Student: The target is a putative bacterial pterin-4-alpha-carbinolamine dehydratase: MLLHEIAKFRLHQFITLMWAEVDSKLTRTFQFSNFVEAWGFMTKVALLAEKMNHHPEWSNVYNKVEIHLTTHDSGNTVTNKDRELALAIDRLLM

The starting binder is a nanobody, numbered sequentially: QVQLVESGGGLVQAGGSLRLSCAASGSIFSIDQMGWYRQAPGKQRDFLAVITDDGDTLYADSVKGRFTISRDNAKNTAYLQMNSLKVEDTAVYYCAATLKSNGNLLYWGQGTQVTVSS

Here is the predicted structure of the unmutated complex.
Amino acid sequence: MLLHEIAKFRLHQFITLMWAEVDSKLTRTFQFSNFVEAWGFMTKVALLAEKMNHHPEWSNVYNKVEIHLTTHDSGNTVTNKDRELALAIDRLLM
Amino acid sequence: QVQLVESGGGLVQAGGSLRLSCAASGSIFSIDQMGWYRQAPGKQRDFLAVITDDGDTLYADSVKGRFTISRDNAKNTAYLQMNSLKVEDTAVYYCAATLKSNGNLLYWGQGTQVTVSS
């Protein structure tokens, strides 16, 4: 119940520690074997972003994807919306 | 200044098993969570599993049912039992941990190579 939900929260926060907060954005770079894998990942992220109504600033060069998450309505700061999207993105690679 | 040291890596045939260990040492004894990641050449470091000091666990879907994380709090050691190994499991395996004093910082081990041959 509540203790179980707290344990899940702690476990999920561990996963998101791969993101760095830089210039008021959560930032992570992903690298894949080739462009097709990078593009497939980006496609899944795009669907997540639309479902969650929260969209990243991001770029792709060949097999690399760089993602920056920030909340514009909050004055371009990191909020729970950014942390929730970061977790959803990380779970795609689980 | 926490140090994490992985051991137990090596060469194994597909279908085989390995058990990795990660011993934490240093002047800080309040280890919070311990986990395992792996990194294949040219790819990002991927999450595998994490365990709390109370024994709660979370696994990546790719290894669920084949890998088991455990820990011995008295020894500040985490283990990763890897069964039914596949060539795709070939990677450097890294231990990671957080401290209760700062749960926002990951400490990393040096990594241990696991090579699965067909």
């Amino acid at each position: 119940m509540l203790l179980h939900e707290i344990a899940k929260f702690r476990l999920h926060q561990f996963i998101t520690l791969m993101w760095a907060e830089v210039d008021s954005k959560l930032t992570r770079t992903f690298q894949f074997s080739n462009f097709v894998e990078a593009w497939g990942f980006m496609t899944k992220v795009a669907l997540l972003a639309e479902k969650m109504n929260h969209h990243p600033e991001w770029s792709n060069v060949y097999n690399k994807v760089e993602i920056h998450l920030t909340t514009h309505d909050s004055g371009n700061t990191v909020t729970n919306k950014d942390r929730e999207l970061a977790l959803a993105i990380d779970r795609l690679l689980m | 200044q926490v140090q994490l040291v992985e051991s137990g890596g090596g060469l194994v045939q597909a279908g085989g098993s390995l058990r990795l260990s990660c011993a934490a040492s240093g002047s800080i004894f309040s280890i919070d969570q311990m986990g395992w990641y792996r990194q294949a050449p040219g790819k990002q470091r991927d999450f595998l599993a994490v365990i709390t000091d109370d024994g709660d666990t979370l696994y990546a879907d790719s290894v669920k049912g084949r890998f088991t994380i455990s820990r011995d709090n008295a020894k500040n050691t985490a283990y990763l039992q890897m069964n039914s190994l596949k060539v795709e499991d070939t990677a450097v395996y890294y231990c990671a941990a957080t401290l209760k004093s700062n749960g926002n910082l990951l400490y990393w081990g040096q990594g241990t190579q696991v090579t699965v041959s067909s």

How does it sit?

Tutor: All structures and outcomes here are computational predictions, not measured results. The nanobody lies across a target helix. Its Asp32 and Asp53 form salt bridges with the target's Arg10, while its Tyr37, Phe47, Val50, Leu58 and Leu106 cover a hydrophobic patch made of the target's Leu11, Phe14, Ile15, Leu17, Met18 and Met94. Framework residues Gly42 and Gln44 hydrogen-bond to the target's Gln31.

Student: The first candidate mutates the binder's Leu106 to Lys, in CDR3. The leucine rests against the target's Phe14 and Leu17.

Tutor: It ranks far lower, with no reliable placement. Trading hydrophobic contact for a charge may be costly in this sequence context.

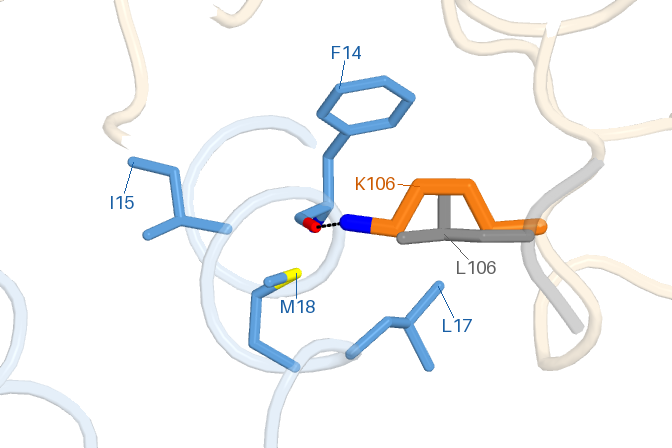
Leu106 to Lys near the target's Phe14 and Leu17, with the old side chain gray, the new orange and target residues blue. Each close-up shows one of several predicted models, with close polar atoms joined by dashes; some don't hold up in repeat predictions, and the text doesn't count them.

Student: What about Asp53 to Glu with Tyr59 to Asp, in CDR2? Asp53 pairs with the target's Arg10, and Tyr59 grazes its Met94.

Tutor: The ranking hardly moves, so the starting design stays. Glu53 makes no lasting contact, Asp59 still grazes Met94, and the binder's Gln33 and Thr52 lose a hydrogen bond and a contact, respectively, with Arg10. That salt bridge seems dispensable here.

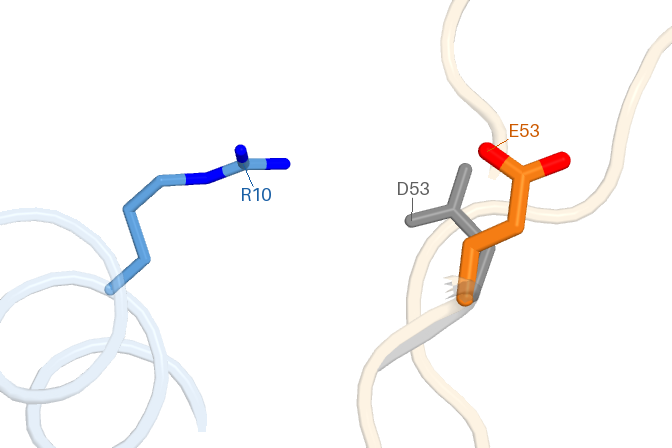
Asp53 to Glu beside the target's Arg10.

Student: And Val50 to Leu with Leu58 to Ala? Both touch the target's Leu11; Val50 also meets Phe14, and Leu58 meets Ile15 and Met94.

Tutor: This candidate is much less likely to bind, by the model, which cannot place it confidently. Crowding at 50 or a gap at 58 could be responsible.

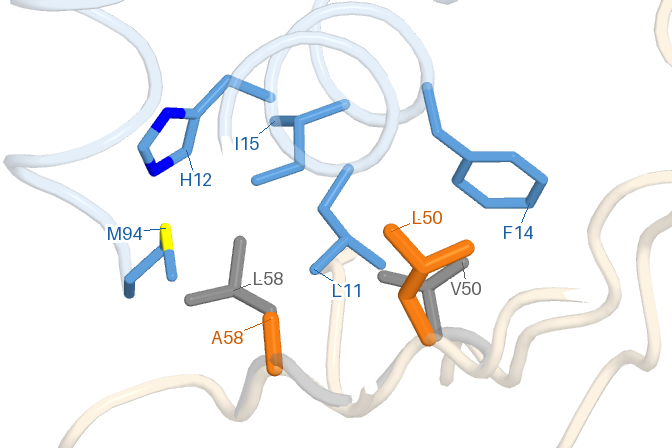
Val50 to Leu and Leu58 to Ala, overlaid on the earlier pose near the target's Leu11, Phe14 and Ile15.

Student: Suppose Lys100 to Glu accompanies Leu106 to Lys. Lys100 has no stable target contact, and Leu106 lies against the target's Phe14 and Leu17.

Tutor: The pair ranks higher and becomes the best design so far. Lys106 keeps touching Leu17 and hydrogen-bonds to the target backbone at Leu17 and Trp19. The binder's Tyr37 gains backbone bonds to Phe14, Ile15 and Leu17, probably securing the helix's end. Since Lys106 alone ranks far lower, Glu100 matters, but it has no steady contact to explain why.

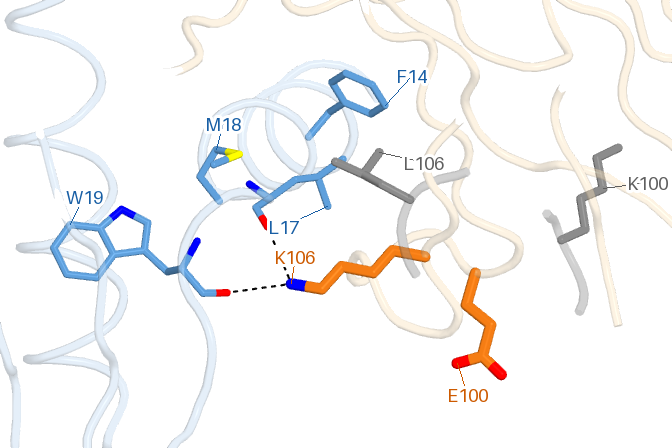
Lys100 to Glu and Leu106 to Lys, with the target's Phe14, Leu17 and Trp19.

Student: Building on that, what of Asp53 to Asn with Asp54 to Pro? Both aspartates now pair with the target's Arg10.

Tutor: That is far inferior by the score, without a dependable pose. Two negative charges disappear, and proline may also distort CDR2.

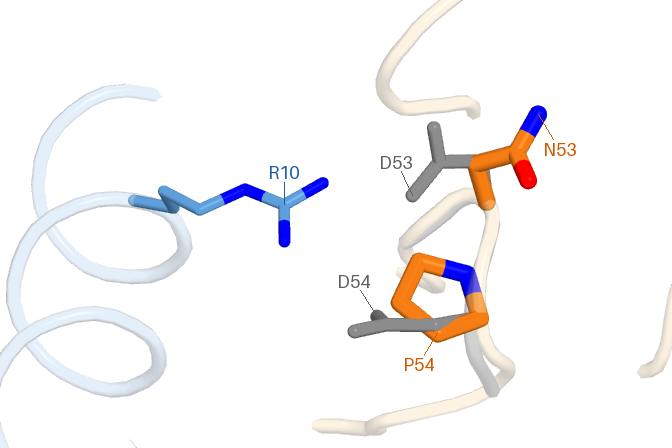
Asp53 to Asn and Asp54 to Pro, overlaid on the earlier pose beside the target's Arg10.

Student: How about Ala96 to Leu, at the base of CDR3, where the alanine meets the target's Phe14?

Tutor: It ranks much lower. Leu96 reaches both Phe14 and Leu17, but the binder's Tyr37 and Thr98 lose their hold on Leu17. The added bulk probably disturbs its neighbors' fit.

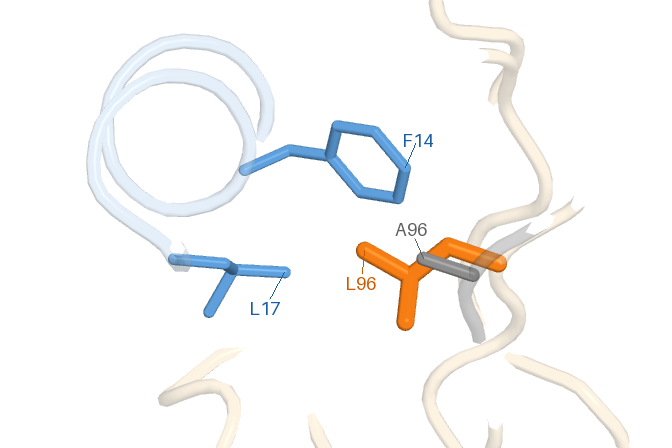
Ala96 to Leu by the target's Phe14 and Leu17.

Student: Next is Thr57 to Trp with Lys106 to Met. Thr57 skims the target's Leu11, while Lys106 bonds to its backbone at Leu17 and Trp19.

Tutor: By the model, it is far less likely to bind. Trp57 still only skims Leu11. Met106 contacts Phe14 and Leu17, but the lysine's hydrogen bonds vanish, as do Tyr37's. That loss is the likely cause, though Trp57 may contribute.

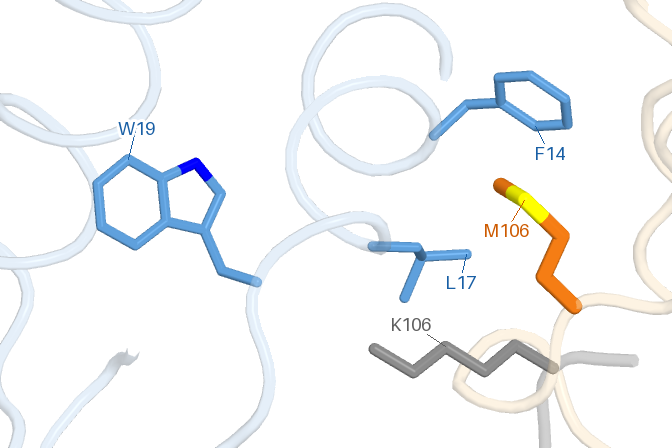
Lys106 to Met among the target's Phe14, Leu17 and Trp19.

Student: And Lys106 to Tyr alone, replacing the same partner of Leu17 and Trp19?

Tutor: The candidate ranks far lower and finds no convincing pose. A rigid ring presumably cannot reach the backbone oxygens as lysine's flexible amine does.

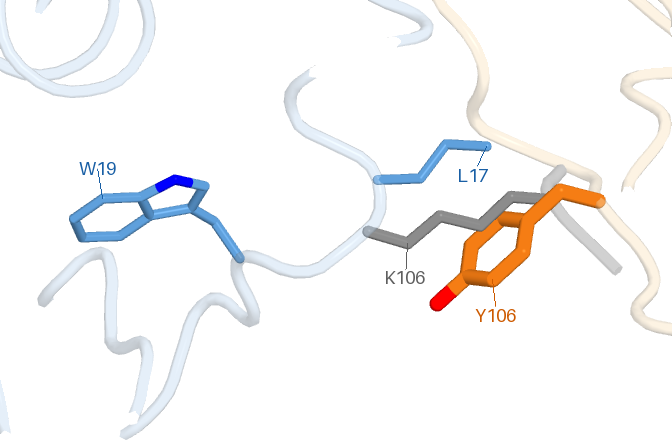
Lys106 to Tyr near the target's Leu17 and Trp19.

Student: Consider Val50 to Asn with Asn102 to Gln. Val50 sits against the target's Leu11 and Phe14; Asn102 brushes its Gln13.

Tutor: By the score, this is greatly inferior. Asn50 touches Phe14 and bonds to Leu11's backbone, Gln102 has no steady contact, and Tyr37 loses its bonds to Ile15 and Leu17. A polar group may suit this greasy spot poorly, although neither mutation is isolated.

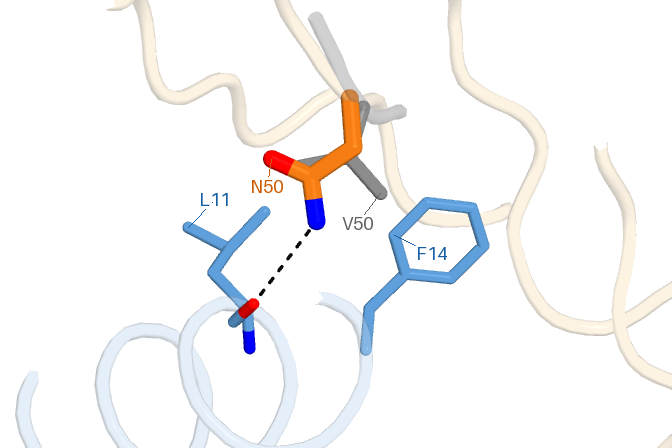
Val50 to Asn beside the target's Leu11 and Phe14.

Student: What happens with Leu58 to Asp and Ser101 to Trp? Leu58 covers the target's Leu11 and Ile15, and Ser101 touches its Arg10.

Tutor: It ranks much lower. Asp58 keeps only Leu11, and Trp101 makes no lasting contact. A carboxylate on the hydrophobic patch is probably unfavorable, but losing the serine could matter too.

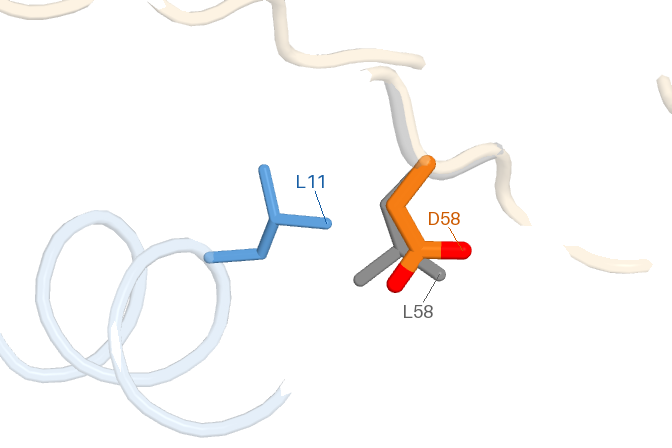
Leu58 to Asp near the target's Leu11, with the old binder overlaid on the new pose.

Student: In CDR1, what about Gln33 to Leu? The glutamine contacts the target's Arg10 and Phe14 and bonds to Arg10's backbone.

Tutor: It is about as likely to bind, by the model, and is not kept. Leu33 retains both contacts without the hydrogen bond, which therefore appears optional.

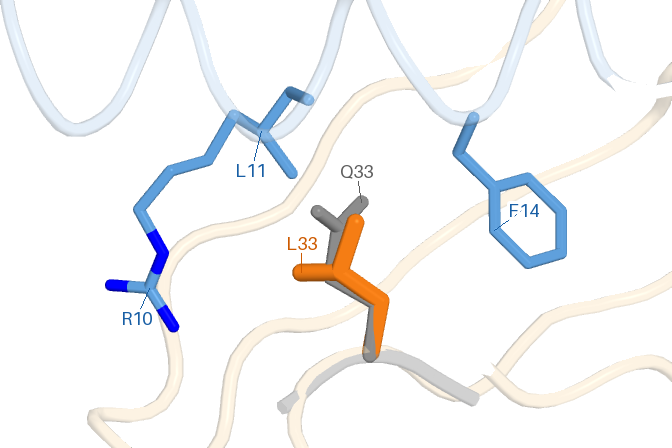
Gln33 to Leu by the target's Arg10, Leu11 and Phe14.

Student: And Ala96 to Ser with Ala97 to Asp? Ala96 rests on the target's Phe14, which Ala97 just brushes.

Tutor: They rank far lower, with the placement uncertain. Polar groups may unsettle the base of CDR3 or its fit against the ring.

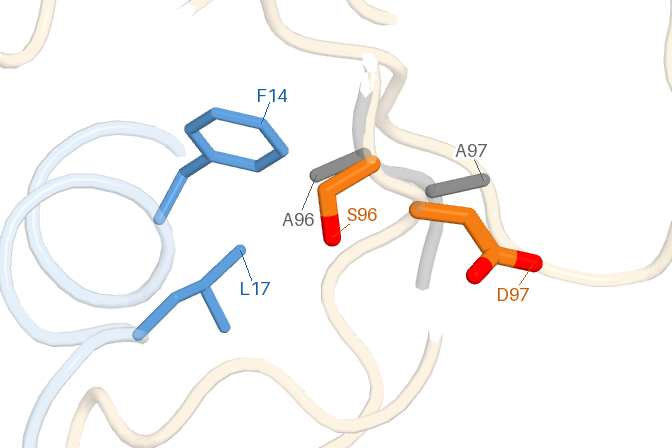
Ala96 to Ser and Ala97 to Asp, overlaid on the earlier pose near the target's Phe14 and Leu17.

Student: Take Asp56 to Glu with Gly103 to Ser. Asp56 lightly touches the target's Ala7 and Leu11, and Gly103 its Gln13 and Leu17.

Tutor: The result is far inferior by the score, with no settled pose. Such faint contacts don't explain that; perhaps CDR3 needs glycine's flexibility.

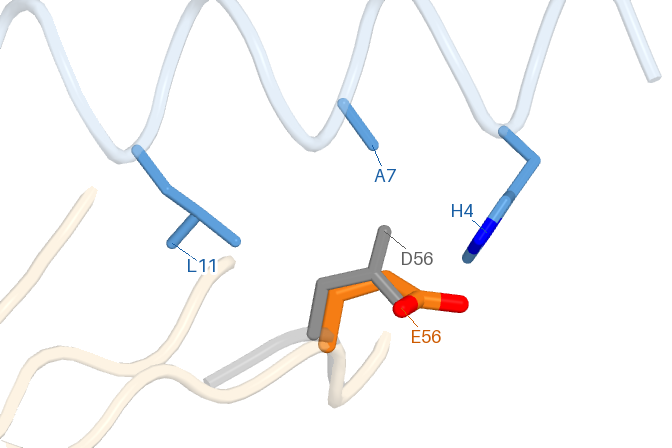
Asp56 to Glu near the target's His4, Ala7 and Leu11.

Student: What about Leu58 to Lys alone, where the leucine covers the target's Leu11 and Ile15?

Tutor: It is much less likely to bind, by the model, and cannot be reliably positioned. This isolates position 58, suggesting that it needs hydrophobic contact rather than charge.

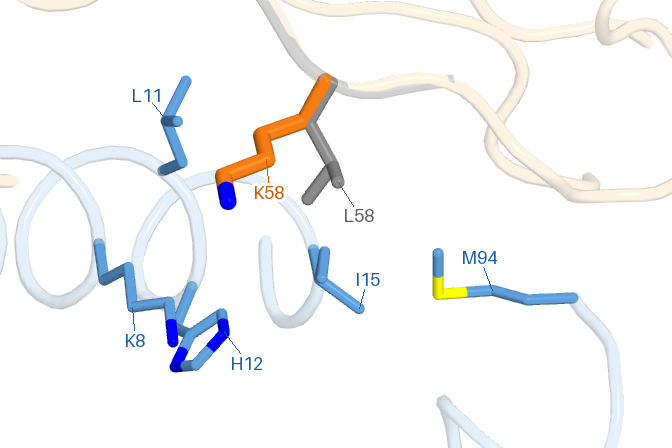
Leu58 to Lys, overlaid on the earlier pose near the target's Leu11, Ile15 and Met94.

Student: And Gln33 to Ser, replacing the glutamine that lies against the target's Arg10 and Phe14?

Tutor: This ranks higher and is now the best design so far. Ser33 only grazes Phe14, while the binder's Ala60 regains contact with the target's Met94. Leu33 restores that contact too, without ranking higher, so the benefit may instead come from a smaller side chain easing the fit.

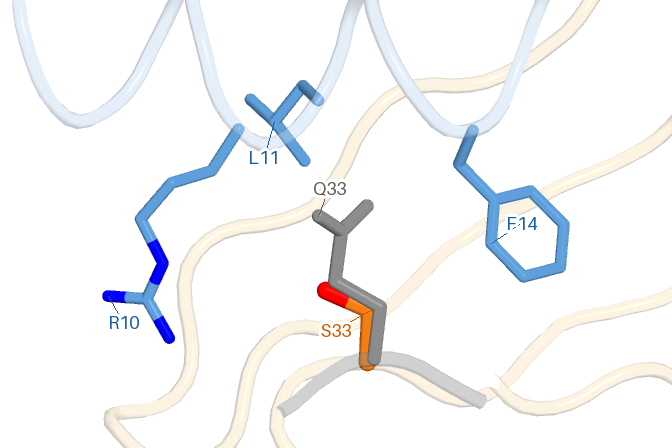
Gln33 to Ser by the target's Arg10, Leu11 and Phe14.

Student: With Ser33 in place, how does Gly35 to Gln fare? The glycine just touches the target's Phe14.

Tutor: Its rank is far lower, and no clear pose emerges. Glycine probably leaves room for the ring that glutamine would occupy.

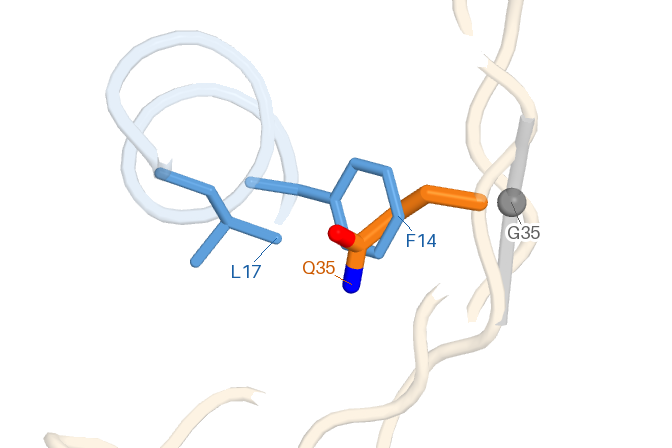
Gly35 to Gln, overlaid on the earlier pose near the target's Phe14 and Leu17.

Student: And Leu58 to Asn with Ser101 to Gly? Those residues contact the target's Leu11 and Ile15, and its Arg10, respectively.

Tutor: The pair is greatly inferior by the score and lacks a trustworthy placement. That fits the other losses of Leu58, though Gly101 may share the blame.

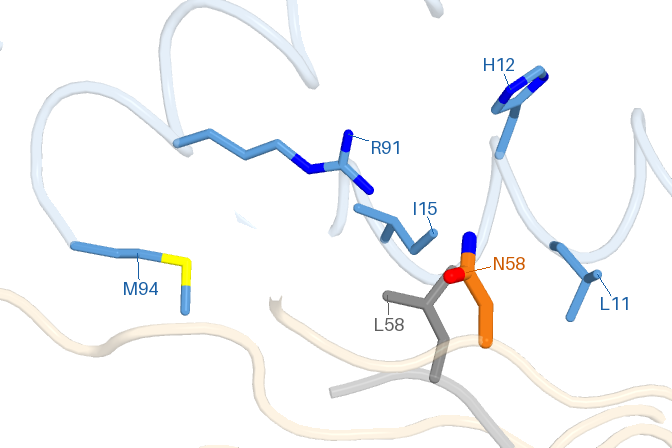
Leu58 to Asn near the target's Leu11, Ile15 and Met94.

Student: Which design is best overall?

Tutor: The one carrying Gln33 to Ser, Lys100 to Glu and Leu106 to Lys. It ranks far higher than the start, with a confidently predicted interface: QVQLVESGGGLVQAGGSLRLSCAASGSIFSIDSMGWYRQAPGKQRDFLAVITDDGDTLYADSVKGRFTISRDNAKNTAYLQMNSLKVEDTAVYYCAATLESNGNLKYWGQGTQVTVSS

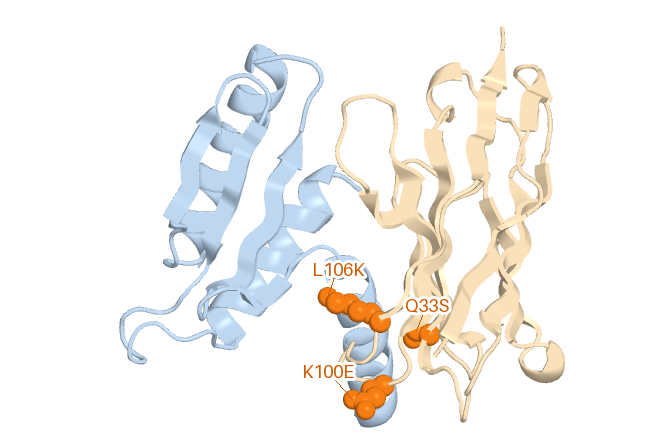
The final complex, with the target pale blue, the binder pale orange and side chains differing from the start as orange spheres.

Student: So what does this target want from a binder?

Tutor: The predictions favor hydrophobic cover for the target's Leu11, Phe14 and Ile15, supplied by the binder's Phe47, Val50 and Leu58, and small residues beside Phe14: Ser33, Gly35 and Ala96. Around the helix's end, they favor hydrogen-bond donors to the target backbone, namely Tyr37 and Lys106, the latter only when accompanied by Glu100.

The binder's Asp32, Asp53 and Asp54 surround the target's Arg10 with negative charge. In the framework, Gly42 and Gln44 bond to the target's Gln31, and Asp46 pairs with its Arg28.

The predictions argue against charged or polar replacements for Leu58, bulk at 35 or 96, and mutations that strip away the backbone hydrogen bonds of Tyr37 and Lys106.